The site on this OmpR/PhoB-type domain-containing protein from Vibrionales poses a mixed chemical problem. Nonpolar side chains lie among small hydroxyl groups and charges of both signs, spread over helices and loops, so a binder must cover the greasy parts without stranding their polar neighbours.

Target sequence: MNTDSYPVIEGERLEQNEVLEVSGKVIELNTKLIRNLENGYVVGTMPLAYRKIILFMNRHRGQLFSVRQLKSIGWEGERVTNSSVIVAISEIRSILGDGLILTITGEGYVFQP

Starting antibody Fv: VH: EVKLHQSGAELVNPGASVKISCKAPGYTSTDDDMEWVKQRPGHGLEWIGEIVLKDGETNYNEKFKDKATFTADTSSNTAYMQLSSLTSDDSAVYYCAKDIFVYWGQGTTVTVSS VL: DIELTQSPSSMYASLGERVTITCKASQDIGFVVNWFQQKPGKSPKTLIYHHRKLADGVPSRFSGSGSGQDYSLIISSLEFEDMGIYYCLQGFSLPKTFGGGTKLELK

Predicted complex (target, then binder):
């Protein structure tokens, strides 16, 4: 019985070795380094909060996430603004490409690679 | 060029209240915050707080929570800031801004006389 | 409250010069930085939002960069119309806060 779940996603937590391979890149929770999938060369970095967001959304492909939910995923226990989420999504798109995260106006975001 | 339109200058007595309006063009988003900013001569910019036009949710800077009250009229795309119990320290130019400070109003000068 | 320290507080620069204005935050502000220009008697005008995005109608000689606690506004080739006071703002955490300003003067 899940009658009183207040966390965004039932207290679900990412694993230390969580990995996403997308757009020819490798994103790992345990390092900020973003690597080229084919040759392993470092092609950029991504802050921890952004890695938490995209890796969590990847677990739930096609699911709608509100800005409030993404705040909780990326910055658990911190008081950040809605702009912090908007900027995070924008920066993730600049790294991974525009076609992976869909904006549902007035509602939130969907990861659908 | 997008511009926000603010109500005109106010000359008021100490202890009085004033209400400043800020109208956004109808084609701008109602999902973003309307921001309120204070600027005194020789001072920088201070964030007073914000209100979401769509649902009226507010956030106040602690410094101003007993000074400023925000309201909004979604149908006219207009936000309001009321300043109460005015003193000379409240004499300033007040700005509204929208869409993450991309668009600014022209400013409303409030002068507390006596 | 997050403190933003702008450097320099004022400066002189020549036409055509590359100008860099910095904004240092007391903690990481997650790229949520805007840059404004204000001329005497006028309202602020947004140049850059979300640290590197150019506002509509702003000349391409303006750019923003930075990460974490350290952000910069760059004017690649200074023009007469660029004189004024420049402010940064962080919108990462409440309350939102402005830097103290940088006055940019010709010569």
């Amino acid at each position: 019985m899940n009658t009183d779940s207040y966390p965004v996603i039932e207290g679900e937590r990412l694993e230390q070795n969580e990995v996403l391979e997308v757009s020819g890149k490798v994103i790992e929770l345990n390092t900020k380094l973003i690597r080229n999938l084919e040759n392993g060369y470092v092609v950029g970095t991504m802050p921890l909060a952004y890695r938490k967001i995209i890796l969590f959304m990847n677990r739930h492909r096609g699911q709608l996430f509100s800005v409030r939910q993404l705040k909780s995923i990326g910055w658990e226990g911190e008081r950040v603004t809605n702009s912090s989420v908007i900027v995070a999504i924008s920066e993730i798109r600049s790294i991974l490409g525009d076609g992976l995260i869909l904006t549902i106006t007035g509602e939130g975001y969907v990861f659908q690679p | 060029e997008v511009k926000l339109h603010q109500s005109g200058a106010e000359l008021v007595n100490p202890g009085a209240s004033v209400k400043i309006s800020c109208k956004a063009p109808g084609y701008t988003s109602t999902d973003d915050d309307m921001e309120w900013v204070k600027q005194r001569p020789g001072h920088g910019l201070e964030w007073i707080g914000e209100i979401v036009l769509k649902d009226g949710e507010t956030n106040y800077n602690e410094k101003f929570k007993d000074k400023a009250t925000f309201t909004a009229d979604t149908s006219s795309n207009t936000a309001y800031m009321q300043l109460s119990s005015l003193t000379s320290d409240d004499s300033a130019v007040y700005y509204c801004a929208k869409d993450i400070f991309v668009y600014w109003g022209q400013g409303t000068t409030v002068t507390v006389s006596s | 409250d997050i403190e933003l320290t702008q450097s320099p507080s004022s400066m002189y620069a020549s036409l055509g010069e590359r100008v860099t204005i910095t904004c240092k935050a007391s903690q990481d502000i997650g790229f949520v930085v805007n840059w404004f220009q204000q001329k005497p008697g006028k309202s602020p005008k947004t140049l850059i939002y979300h640290h590197r995005k150019l506002a509509d109608g702003v000349p391409s000689r303006f750019s923003g960069s930075g990460s974490g606690q350290d952000y910069s506004l760059i004017i690649s080739s200074l023009e007469f119309e660029d004189m004024g006071i420049y402010y940064c703002l962080q919108g990462f955490s409440l309350p939102k806060t402005f830097g103290g300003g940088t006055k940019l003067e010709l010569k």

Every structure and outcome here is computed, and none comes from a measurement. Binder residues carry HC or LC for the heavy or light chain, and unmarked residues belong to the target. Numbering runs sequentially along each chain. Each step alters the incumbent, the best design so far.

## Step 1: LC F92S/K96R

What is the expected effect of LC F92S/K96R on binding?

It is expected to diminish binding. In CDR-L3, LC Phe92 rests against Trp75, Val80 and Ser84 while its backbone hydrogen-bonds to Thr81 and Ser84. LC Lys96 only grazes Thr81. The variant cannot be placed reliably on the target. Losing the ring is a plausible cause, though the two changes are not separated.

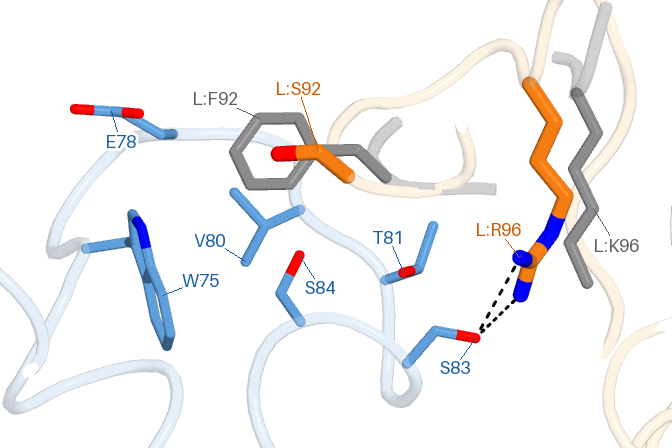
LC F92S/K96R near Trp75, Val80 and Thr81, with old side chains gray, new ones orange and target residues blue. Throughout, dashed lines are the polar contacts of just the one model drawn; a bond that most other predictions lack is treated as absent in the text.

## Step 2: LC H50Y/F92W

Does the LC H50Y/F92W variant bind more tightly than the incumbent?

No, predicted binding is far weaker. LC His50 in CDR-L2 lies against Val87, and LC Phe92 against Trp75 and Val80. With both rings enlarged, no trustworthy arrangement emerges, perhaps because one or both no longer fit.

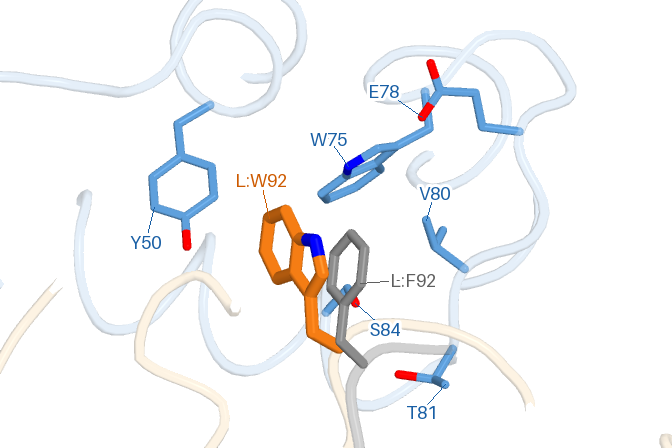
LC F92W beside Trp75, Val80 and Ser84.

## Step 3: LC F31L

Which way does affinity move with LC F31L?

Predicted affinity stays about level, so the starting design remains the incumbent. LC Phe31 in CDR-L1 meets Tyr50, Val87 and Glu91. Leucine keeps the last two, while LC His50 picks up Ile86, which may offset the loss of Tyr50.

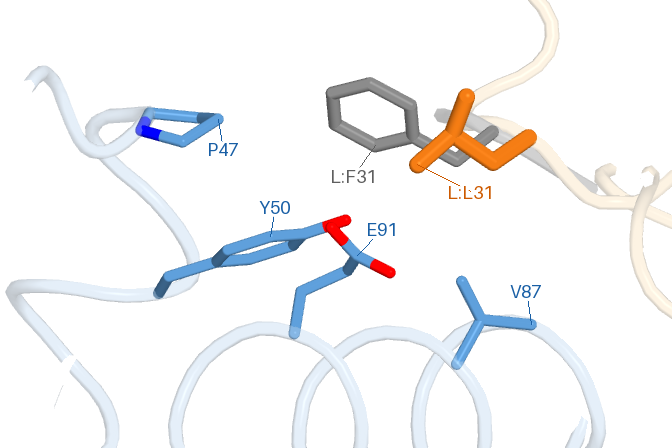
LC F31L among Tyr50, Val87 and Glu91.

## Step 4: LC F92H/S93K

Does LC F92H/S93K reduce affinity?

No, modelled affinity increases, and both changes are carried forward. LC His92 keeps a ring against Trp75 and Val80 and adds a side-chain hydrogen bond to Ser84. Where serine hardly reached the target, LC Lys93 forms a salt bridge with Glu78 and leans on Val80. Elsewhere, HC Glu57 pairs with Arg68 and LC His51 hydrogen-bonds to Glu91. Both new side chains seem suited to a partly greasy, partly polar surface, but neither can take sole credit.

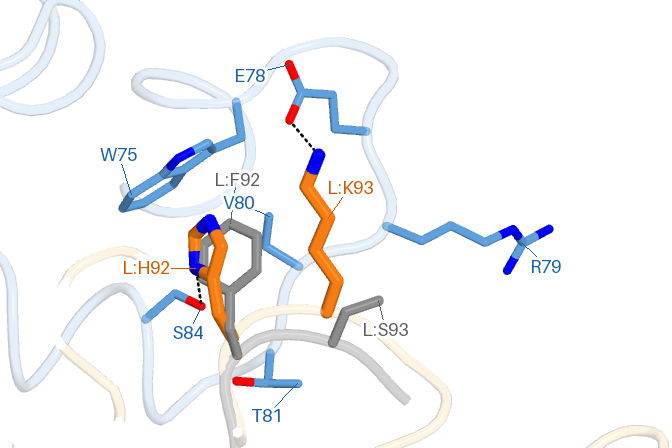
LC F92H/S93K with Trp75, Glu78, Val80 and Ser84.

## Step 5: LC K93N/L94Y

Is it true that the LC K93N/L94Y variant binds more poorly than the incumbent?

No, computed binding is comparable, and the incumbent stays. LC Asn93 gives up the Glu78 salt bridge and most of its contact with Val80. LC Tyr94 keeps leucine's backbone bond to Arg79 and contact with Thr81, and also reaches Val80. The loss and gain may cancel.

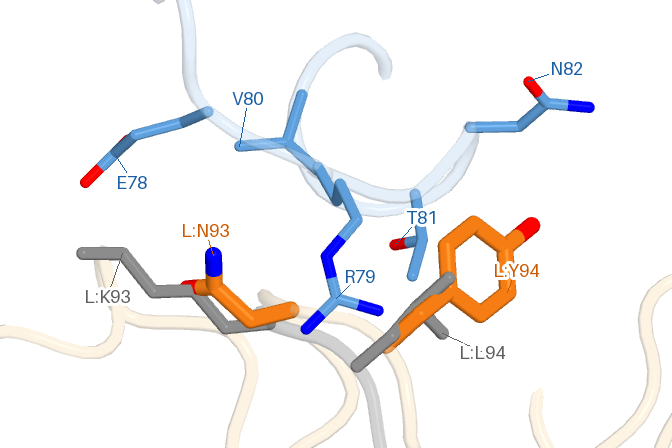
LC K93N/L94Y alongside Glu78, Arg79, Val80 and Thr81.

## Step 6: LC K53S/H92Q

LC K53S/H92Q: keep or toss?

Toss, since predicted binding worsens. Shortening LC Lys53 in CDR-L2 removes its hydrogen bond to Ser90. LC Gln92 preserves histidine's hydrogen bonds but no longer covers Trp75 and Val80. The links from HC Glu57 to Arg68 and LC His51 to Glu91 also vanish, so several losses could contribute.

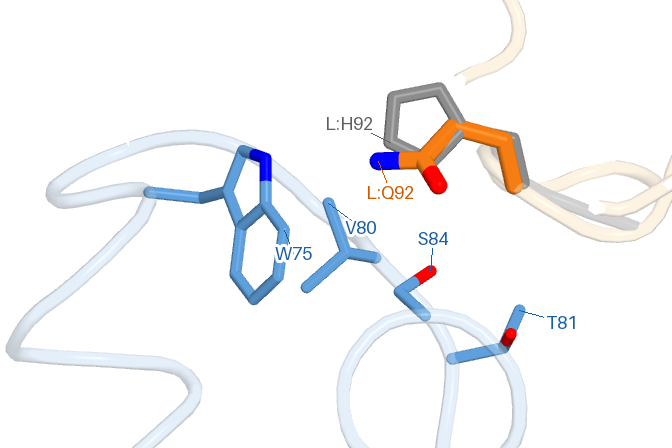
LC H92Q near Trp75, Val80, Thr81 and Ser84.

## Step 7: LC F31H

What should LC F31H do to binding?

It is expected to weaken binding. In the incumbent, LC Phe31 presses against Tyr50 and Glu91, which histidine merely brushes. Since leucine is tolerated in step 3, this position probably values a nonpolar side chain more than a ring as such.

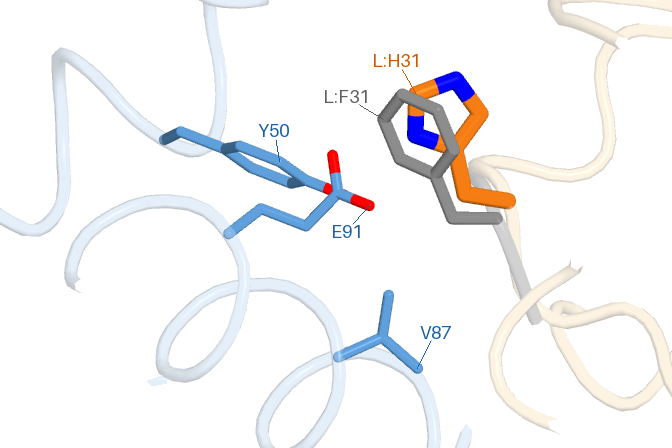
LC F31H beside Tyr50, Val87 and Glu91.

## Step 8: HC E57R/LC V32T

Does HC E57R/LC V32T give tighter binding than the incumbent?

No, modelled binding is weaker. Reversing the charge of HC Glu57 in CDR-H2 ends its salt bridge with Arg68, and the new arginine finds no steady partner. LC Thr32 in CDR-L1 retains valine's contacts with Ser83 and Val87, while LC His51 loses its bond to Glu91. The broken charge pair is a likely cost, although a hydroxyl beside nonpolar Val87 may also hurt.

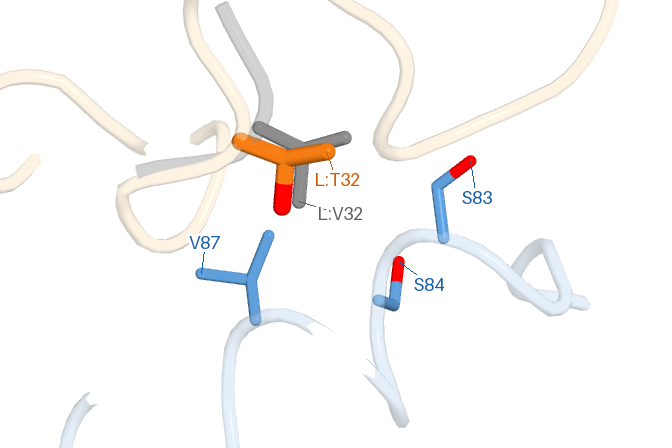
LC V32T with Ser83, Ser84 and Val87.

## Step 9: LC G91R/K93L

In which direction does LC G91R/K93L move affinity?

Sharply downward, by prediction. LC Arg91 keeps the backbone bond to Thr81 and adds a hydrogen bond to Ser83. LC Leu93 still touches Val80 but cannot pair with Glu78, and LC His51 lets go of Glu91. Step 5 loses the same salt bridge without a net penalty, so fitting arginine into a glycine's space may be part of the trouble.

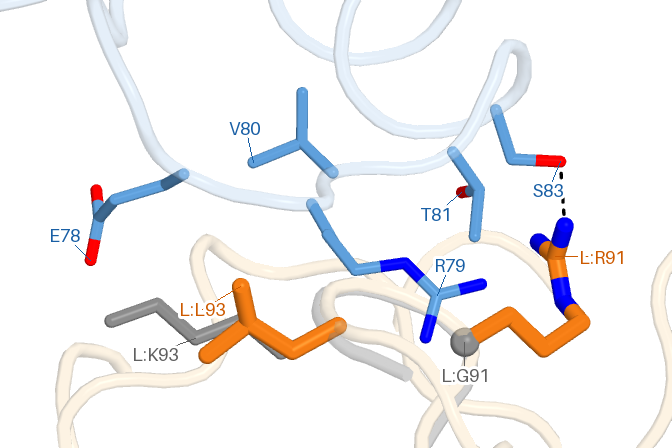
LC G91R/K93L near Glu78, Val80, Thr81 and Ser83.

## Step 10: LC H92N/K93R

Does LC H92N/K93R lower affinity?

Yes, computed affinity falls steeply. LC Arg93 maintains the Glu78 salt bridge and the Val80 contact. LC Asn92, like glutamine before it, keeps the hydrogen bonds but leaves Trp75 and Val80. This points to the missing ring as the likelier cause.

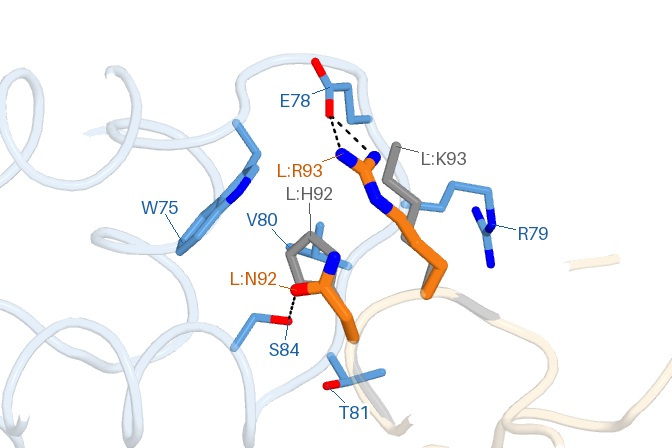
LC H92N/K93R among Trp75, Glu78, Val80 and Ser84.

## Step 11: HC D33Y/LC H92I

A colleague thinks the HC D33Y/LC H92I variant binds more poorly than the incumbent. Is that so?

Yes, it is predicted to bind far more poorly. HC Asp33 in CDR-H1 only skims Asn82, whereas LC His92 supplies both packing and hydrogen bonds. The variant has no dependable modelled placement, so its contacts offer no explanation. Isoleucine lacks histidine's flat shape and polar atoms, and tyrosine adds bulk, so either could be responsible.

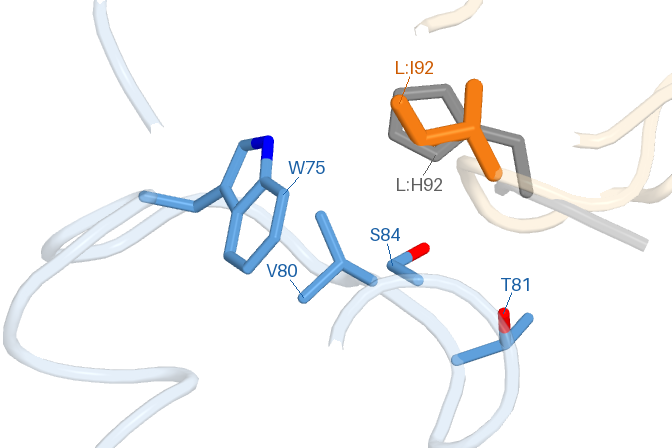
LC H92I beside Trp75, Val80 and Ser84.

## Step 12: LC G30M

For binding, is LC G30M one to keep or toss?

Keep: predicted binding improves, and this becomes the incumbent. LC Gly30 in CDR-L1 offers only a backbone hydrogen bond to Tyr50. Methionine preserves it and lays a flexible, nonpolar side chain against Pro47 and Tyr50, probably burying more greasy surface.

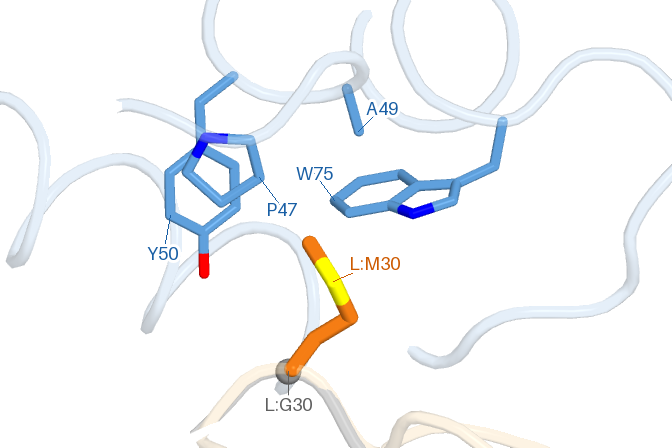
LC G30M with Pro47, Ala49, Tyr50 and Trp75.

## Step 13: LC F31L/V32T

What effect is expected from LC F31L/V32T?

Binding is expected to diminish. LC Phe31 now rests on Tyr50, whereas leucine meets Glu91 instead. LC Thr32 holds Ser83 and Val87 but drops valine's contact with Ser84. Threonine has now appeared in two weaker variants, which casts suspicion on it, though leucine may be less acceptable here than in the starting design.

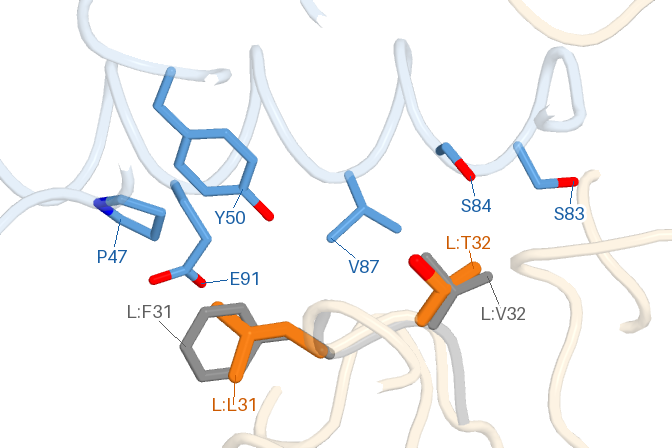
LC F31L/V32T near Tyr50, Ser83, Ser84, Val87 and Glu91.

## Step 14: LC K93R/L94Y

Does the LC K93R/L94Y variant hold the target more tightly than the incumbent?

Yes, it is predicted to bind more tightly, and both changes are adopted. LC Arg93 keeps lysine's contacts with Glu78 and Val80. LC Tyr94 spreads across Arg79, Val80 and Thr81, where leucine packs against Thr81 alone. In addition, HC Asp55 pairs with Arg68, HC Ile100 meets Ser83, and LC His92 gains a backbone bond to Thr81. Comparison with step 5 suggests that tyrosine's broader coverage pays when the neighbouring positive charge is retained.

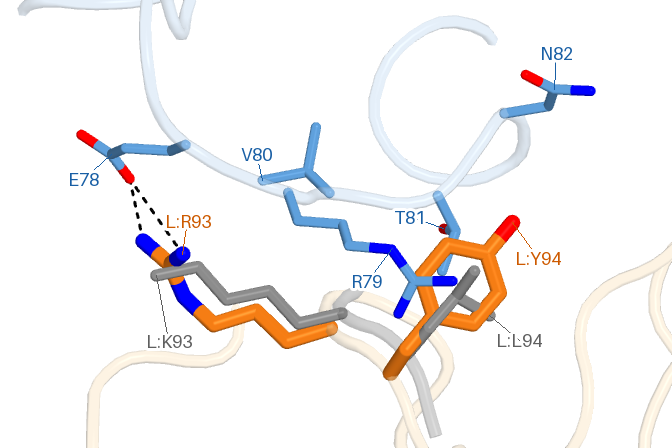
LC K93R/L94Y alongside Glu78, Arg79, Val80 and Thr81.

## Step 15: HC I100V

Where does affinity go with HC I100V?

Essentially nowhere in the prediction, so isoleucine stays. HC Ile100 in CDR-H3 sits against Ser83 and Ile86, while the shorter valine only grazes Ser83. That packing apparently contributes little.

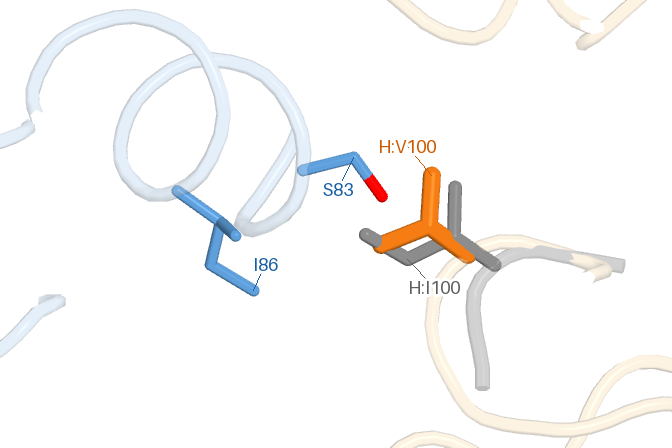
HC I100V beside Ser83 and Ile86.

## Step 16: LC V32F

Does LC V32F cost the binder affinity?

Yes, modelled affinity decreases. Phenylalanine retains valine's contacts with Ser83 and Val87 and adds Ser84, so the contacts alone do not explain the decline. The ring may be too bulky this close to the helix.

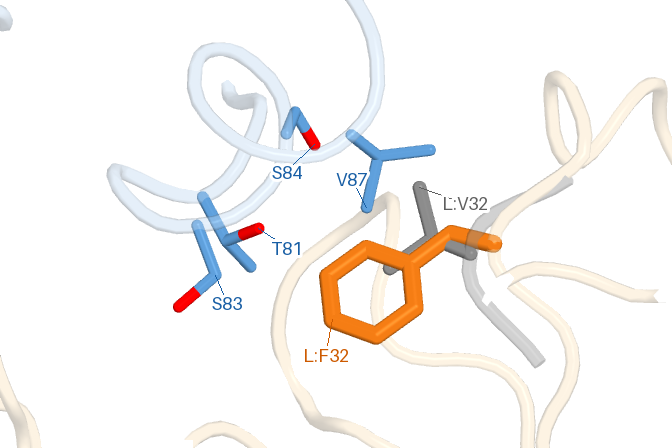
LC V32F with Thr81, Ser83, Ser84 and Val87.

## What this target wants

The best design is the incumbent from step 14. It carries LC G30M/F92H/S93R/L94Y and is predicted to bind far better than the start, with a confidently modelled interface.

Final sequence: VH: EVKLHQSGAELVNPGASVKISCKAPGYTSTDDDMEWVKQRPGHGLEWIGEIVLKDGETNYNEKFKDKATFTADTSSNTAYMQLSSLTSDDSAVYYCAKDIFVYWGQGTTVTVSS VL: DIELTQSPSSMYASLGERVTITCKASQDIMFVVNWFQQKPGKSPKTLIYHHRKLADGVPSRFSGSGSGQDYSLIISSLEFEDMGIYYCLQGHRYPKTFGGGTKLELK

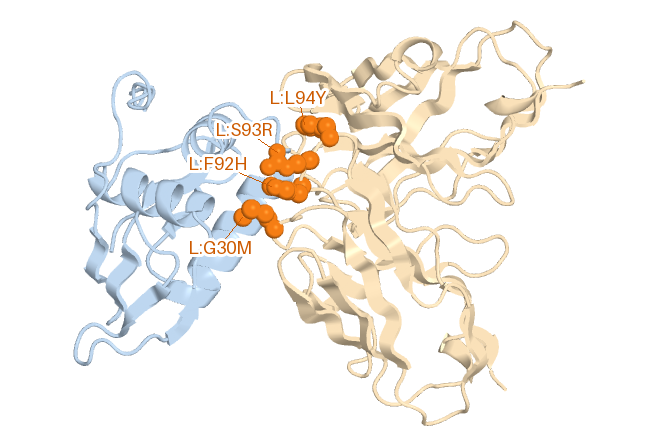
The whole final complex, with the target pale blue, the binder pale orange and side chains that differ from the start as orange spheres.

The predictions favor an interface led by CDR-L3. LC Gly91 and LC His92 anchor Thr81 through their backbones, and the histidine both covers Trp75 and Val80 and bonds to Ser84. Beside them, the favored pairing is a long, positive side chain at LC 93 for Glu78 and a tyrosine at LC 94 along the target loop. These preferences are all inferred from paired changes.

In CDR-L1, the predictions favor nonpolar side chains: methionine at LC 30 for Pro47 and Tyr50, phenylalanine at LC 31, and compact valine at LC 32. Polar contacts complete the modelled interface, with HC Asp55 and HC Glu57 facing Arg68, LC Arg52 facing Glu91, and LC Lys53 bonding to Ser90.

The predictions argue directly against histidine at LC 31 and phenylalanine at LC 32. With less certainty, they also discourage removing or enlarging the ring at LC 92, arginine at LC 91, threonine at LC 32 and a positive charge at HC 57.